Biochemist: The target is the bacterial preprotein translocase subunit SecB: MQMRREGERMGNYNSILNLQKLVFDRIEFDRKGFKNTQELKFELQVQIGLNEDDTYKVTLVLKGTKQDEYNIDISLSGFFRVEGQVEDKTVQDLIKKNAVAILMPYLRSELTLLTAQPDTDSVVLPPFNINKMFGN

The starting minibinder is: HVSRAERRARLQRLKATFPGLDAELTEDADGDPVLTVPLRFVVDRDPATGSQYLTQVPPGKEPEVIAWVQ

Computed backbone of the complex, before any changes:
């Protein structure tokens, strides 16, 4: 429905995080051996860059290792702009929380697809608690 | 057009919002600033729904991410 426009005259009441582009930089599954019962371990990191054109690049890197069975390496980048005049703190929250939340389902879906192969135990990564993921 | 110095300053302020994480501001091969936040997480459970979640490991504690296929 319609957003309020009274004093929004010039202010951007619509602090929208605009996803301009989304790419998988890398999707790797490297099979080392047959299915086993070893523990699958994951490492995840978030990389945040800022380009000259005021575009944030947010990258999720997921590396998984199942000893003697396979390795997984997925890198997913989203390119975001914050539209309008927005306070620095709001931009930080949008990039820290909303950008990651937008990207995470794509990462989870790709991991699920990679492990849904024949003779491979399927893995569905649990959703992240965004509010607790960064130290709340 | 945002200068490298300003981009670094913005990422440094963003880094300060991660007070318990090993966030690190470095430079890529082109000298552009990049903030890296390694996520240490454990599987937690929402008692209301039973749903599993990944949440941050407290500082100084080892991650407990449980492999779902064990």

All structures here are predicted, and the binding outcomes are computed from them rather than measured.

What happens with V to L at binder position 57?

Structural biologist: V57 lies in a loop and has no stable contact with the target. The substitution gives a predicted gain, so this variant becomes the working design. Leucine makes no stable contact either, but binder P38 and R40 now meet target E43, with R40 forming a salt bridge. The benefit may therefore be indirect.

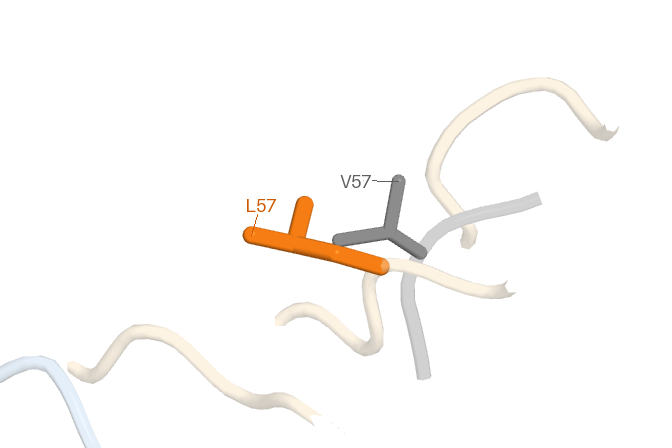
V to L at position 57, with the old binder overlaid on the new pose, the old side chain gray and the new one orange; target residues, blue in close-ups, are too distant to appear. Here and below, any dashes link polar atoms that lie close in one sampled model; only those that persist from model to model count as bonds in the text.

Biochemist: What about E to P at position 62?

Structural biologist: E62 is another loop residue without a lasting target contact. The predicted effect is positive, and P62 joins L57 in the working design. The proline also stays off the target, while binder V43 gains contact with target F42. Proline restricts the backbone, so it may steady the loop and help position the strands.

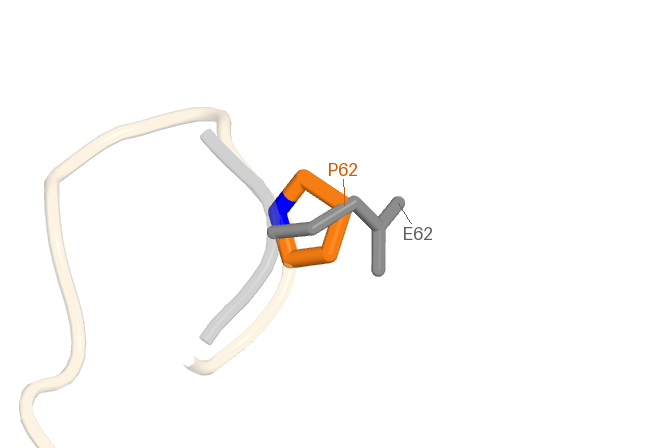
E to P at position 62, with no target residue near enough to draw.

Biochemist: How does L to I at position 11 compare?

Structural biologist: L11, in the binder's helix, rests against target I48. This variant shows a large predicted loss, so leucine stays. Isoleucine holds no stable contact, and binder V2 and V43 lose their packing against target E52 and F42, respectively. Branching close to the backbone probably suits both the helix and the reach to the target less well.

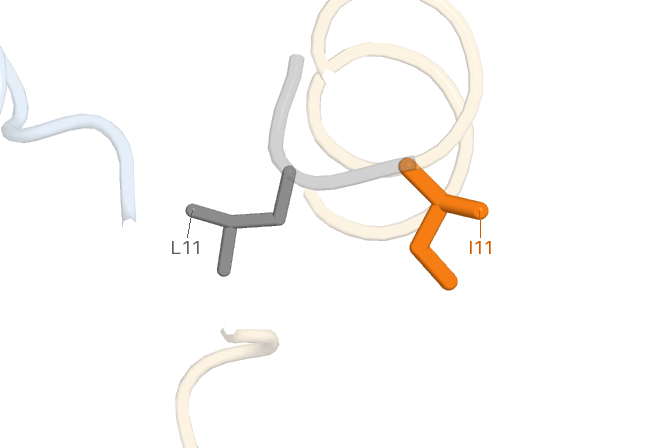
L to I at position 11, with the old binder overlaid on the new pose and no target residue within drawing range.

Biochemist: And L to F at position 54?

Structural biologist: L54, on strand 3, sits against target F42, P126 and F128. The predicted effect is about neutral, and the working design keeps leucine. Phenylalanine retains target P126 and F128 but exchanges F42 for V123 and L125. This hydrophobic patch seems to accept either large nonpolar side chain.

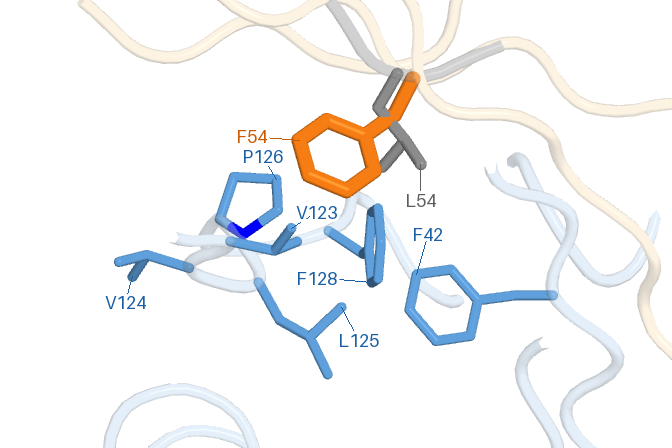
L to F at position 54, beside target F42, V123, L125, P126 and F128.

Biochemist: What does V to R at position 34 do?

Structural biologist: V34, on strand 2, only grazes target Q47 and I48. The result is a predicted loss, so valine remains. Arginine lies against target Q47, but binder T36 loses that same partner, and binder V37 separates from target F134. The long side chain may displace its neighbours, and it also favors a strand less than valine does.

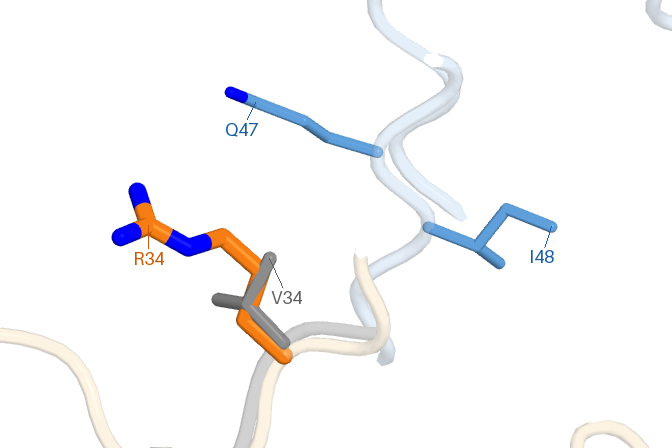
V to R at position 34, near target Q47 and I48.

Biochemist: How about V to I at position 37?

Structural biologist: V37, on the same strand, makes a backbone hydrogen bond with target V46 and touches target F134. The prediction is essentially unchanged, and valine is kept. Isoleucine preserves both interactions and adds packing against target V46. There appears to be room for another carbon, but little to gain from it.

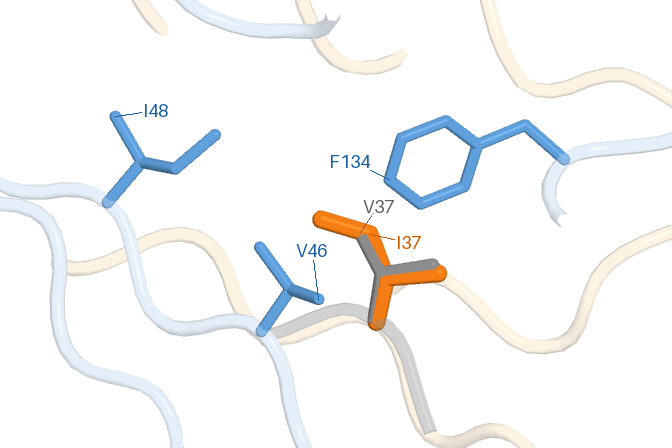
V to I at position 37, with target V46, I48 and F134.

Biochemist: What follows from A to I at position 67?

Structural biologist: A67, on strand 4, nestles against target P126. The predicted effect is strongly negative, so the substitution is set aside. Isoleucine has no stable target contact, and binder P38, F41 and V43 lose target E43, M133 and V123, respectively. The likely reading is that a small side chain allows a close approach that a bulky one prevents.

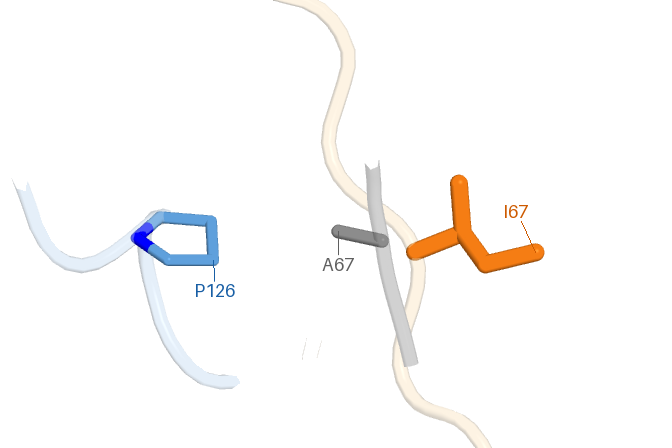
A to I at position 67, with target P126.

Biochemist: And H to R at position 1?

Structural biologist: H1, at the binder's amino terminus, touches target E52. A large predicted loss follows, and histidine stays. Arginine finds no lasting partner, while binder V2 loses its backbone hydrogen bond to target E52 and its packing against target E52 and D54. Binder R10 and R13 gain contacts nearby, but these apparently cannot make up for the released terminus. Placing a positive charge near a glutamate does not guarantee a salt bridge.

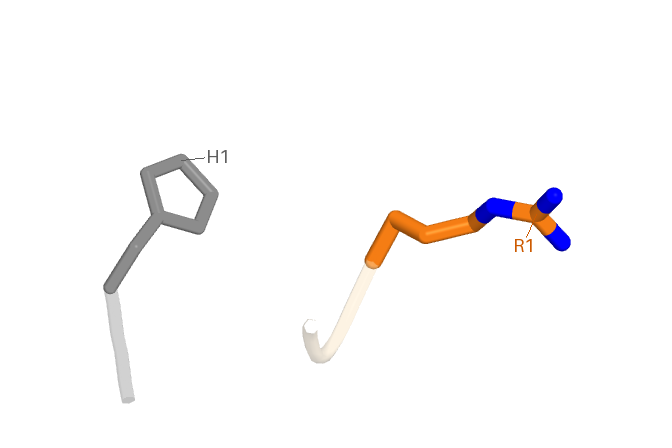
H to R at position 1, with the old binder overlaid on the new pose and no target residue close enough to show.

Biochemist: What happens with L to P at position 35?

Structural biologist: L35, on strand 2, pairs its backbone with that of target I48. The predicted loss is large, and leucine is retained. The variant cannot be placed reliably on the target, so its contacts are uncertain. Proline lacks an amide hydrogen and fits poorly within strands, which probably disrupts the pairing.

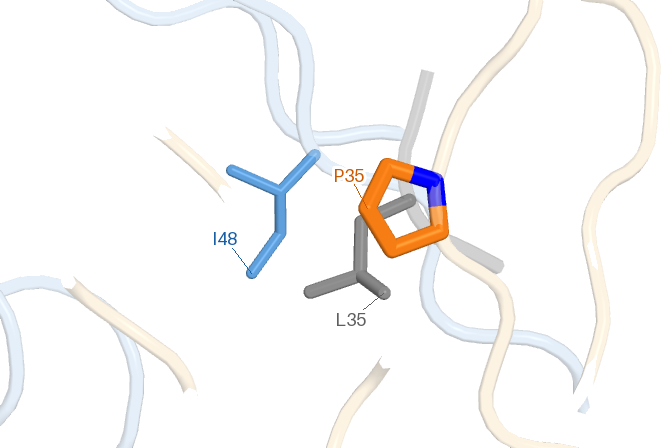
L to P at position 35, with target I48.

Biochemist: How does L to G at position 54 fare?

Structural biologist: The working design still has L54 against target F42, P126 and F128. Glycine has a strongly negative predicted effect and is not adopted. It merely brushes target P126, and the salt bridge from binder R40 to target E43 disappears. Since phenylalanine is tolerated here, the position seems to need nonpolar bulk, though glycine's flexibility may also weaken the strand.

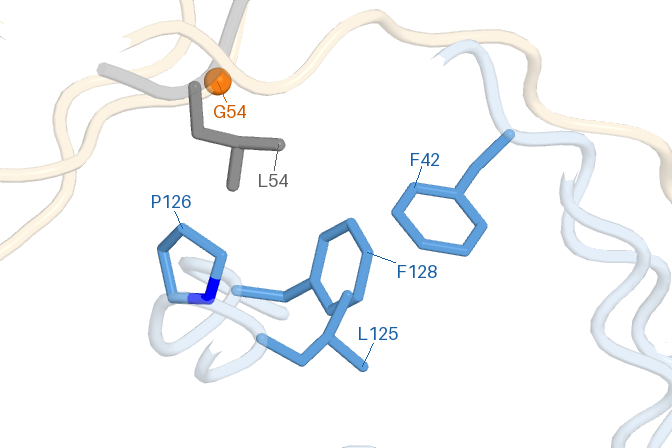
L to G at position 54, beside target F42, L125, P126 and F128.

Biochemist: What about T to A at position 36?

Structural biologist: T36, on strand 2, spans target Q45 and Q47. The predicted effect is negative, so threonine stays. Alanine reaches only target Q45, and binder P38, V43 and D44 lose contacts farther along the strand. Threonine's branched side chain probably both supports the extended backbone and fills the space beside the glutamines.

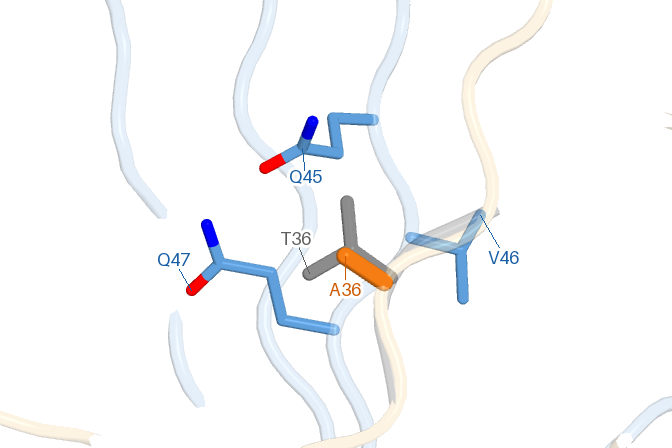
T to A at position 36, with target Q45, V46 and Q47.

Biochemist: And L to F at position 14?

Structural biologist: L14 projects from the helix onto target I48 and Q92. There is no clear predicted gain or loss, and leucine remains. Phenylalanine keeps those partners and also reaches target I95 and K96. The site seems to accommodate a ring, although the wider contact brings no evident advantage.

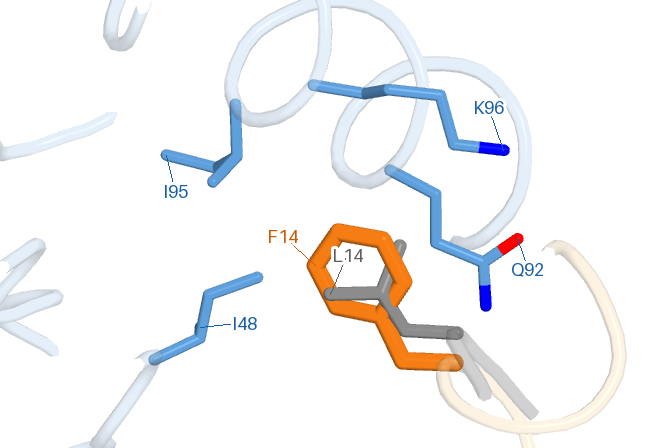
L to F at position 14, among target I48, Q92, I95 and K96.

Biochemist: What does T to Y at position 36 do?

Structural biologist: Threonine, as before, contacts target Q45 and Q47. Tyrosine brings a large predicted loss and is left out. It touches both glutamines, yet binder P38, V43 and D44 lose the same contacts as with alanine. Together, the two variants suggest that threonine's compact, branched shape matters. The contacts do not explain why tyrosine costs more.

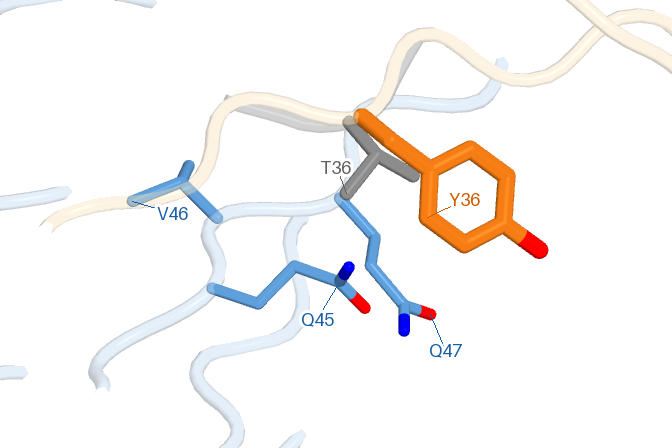
T to Y at position 36, with target Q45, V46 and Q47.

Biochemist: How does V to T at position 37 compare?

Structural biologist: Valine has its backbone bond to target V46 and its side chain against target F134. The predicted effect is strongly negative, so valine stays. Threonine keeps the bond but loses the contact with target F134. It has nearly valine's shape, with a hydroxyl replacing a methyl, and isoleucine is tolerated, so polarity is the likely problem.

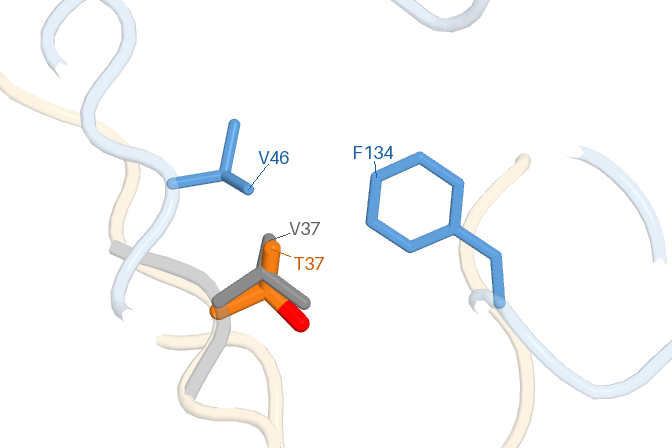
V to T at position 37, with target V46 and F134.

Biochemist: What about V to H at position 43?

Structural biologist: V43, on strand 2, pairs its backbone with target L40 and touches target F42 and V123. The predicted effect is roughly neutral, leaving the working design as it is. Histidine keeps the backbone bond and target V123 but loses target F42. The pairing may matter more here than the exact side chain.

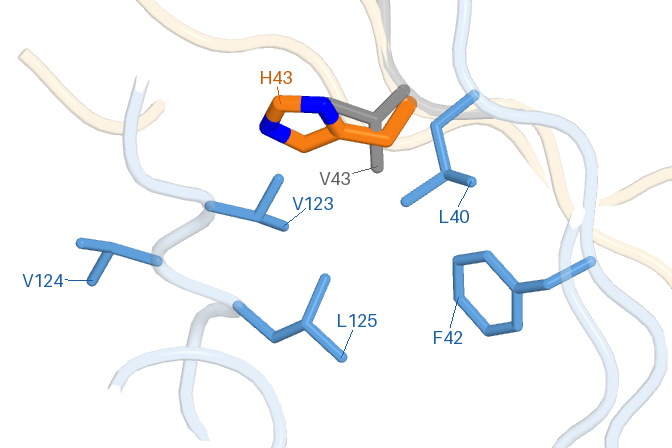
V to H at position 43, near target L40, F42 and V123.

Biochemist: And V to L at position 69?

Structural biologist: V69, on strand 4, meets target V124 and P126. This substitution yields a predicted gain and enters the working design. Leucine itself touches only target P126, but binder L54 now reaches target L125, and binder R45 forms a salt bridge with target D121. Binder V43 loses target F42. Leucine may let the neighbouring strands settle more favorably against the target.

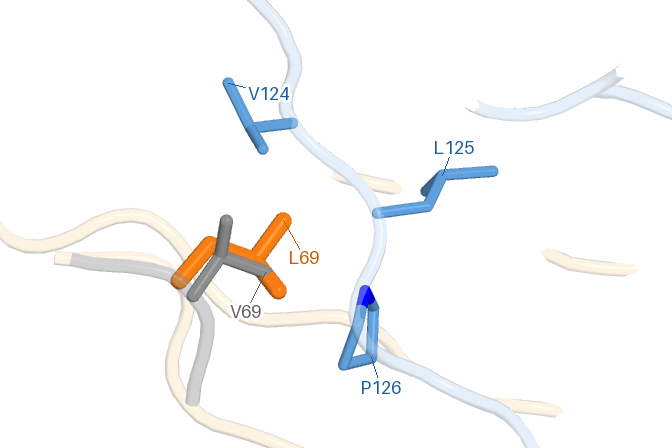
V to L at position 69, beside target V124, L125 and P126.

Biochemist: What happens with R to T at position 45?

Structural biologist: R45, on strand 2, holds that salt bridge to target D121. The prediction hardly changes, and arginine is kept. Threonine makes no stable target contact, and binder V43 loses target V123. The bridge therefore seems to contribute little, and is unlikely to account by itself for the predicted gain from binder L69.

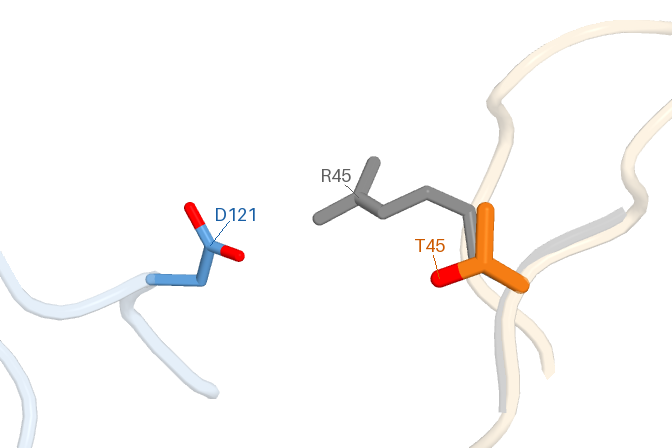
R to T at position 45, with target D121.

Biochemist: Which design comes out best overall?

Structural biologist: It carries V to L at position 57, E to P at position 62 and V to L at position 69, which together give a large predicted gain over the start, with a confidently modelled interface.

Its sequence is: HVSRAERRARLQRLKATFPGLDAELTEDADGDPVLTVPLRFVVDRDPATGSQYLTQLPPGKPPEVIAWLQ

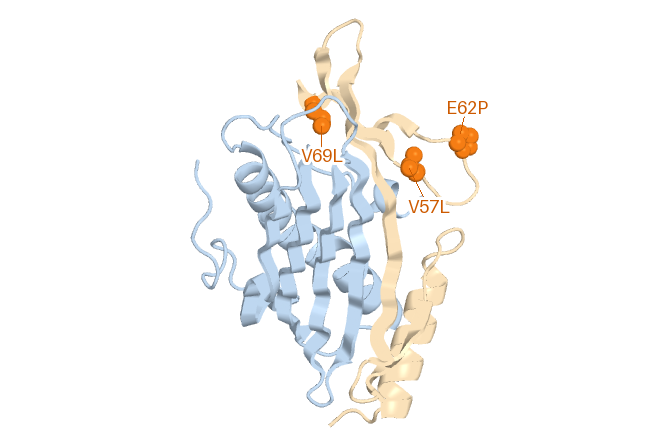
The whole final complex, with the target pale blue, the binder pale orange and the side chains that differ from the start as orange spheres.

Biochemist: So what does this target want from a binder?

Structural biologist: The predictions favor a long strand that pairs binder positions 35, 37, 39, 41 and 43 with the backbone of target I48, V46, L44, F42 and L40. Along it, they prefer valine to arginine at 34, threonine at 36, and valine or isoleucine at 37 against target F134. Binder position 54 needs a large hydrophobic side chain over target P126 and F128, supported by a small alanine at 67 and leucine at 69.

On the helix, the predictions favor leucine at 11 and leucine or phenylalanine at 14 against target I48, with binder H1 and V2 holding the terminus beside target E52. Binder L57 and P62 appear to help indirectly from outside the interface.

They disfavor proline at binder position 35, alanine or tyrosine at 36, polar threonine at 37, glycine at 54, isoleucine at 11 or 67, and arginine at 1. Extra contacts or an extra salt bridge do not necessarily improve predicted binding, and preserving the strand pairing and the nonpolar fit around it seems to count for more.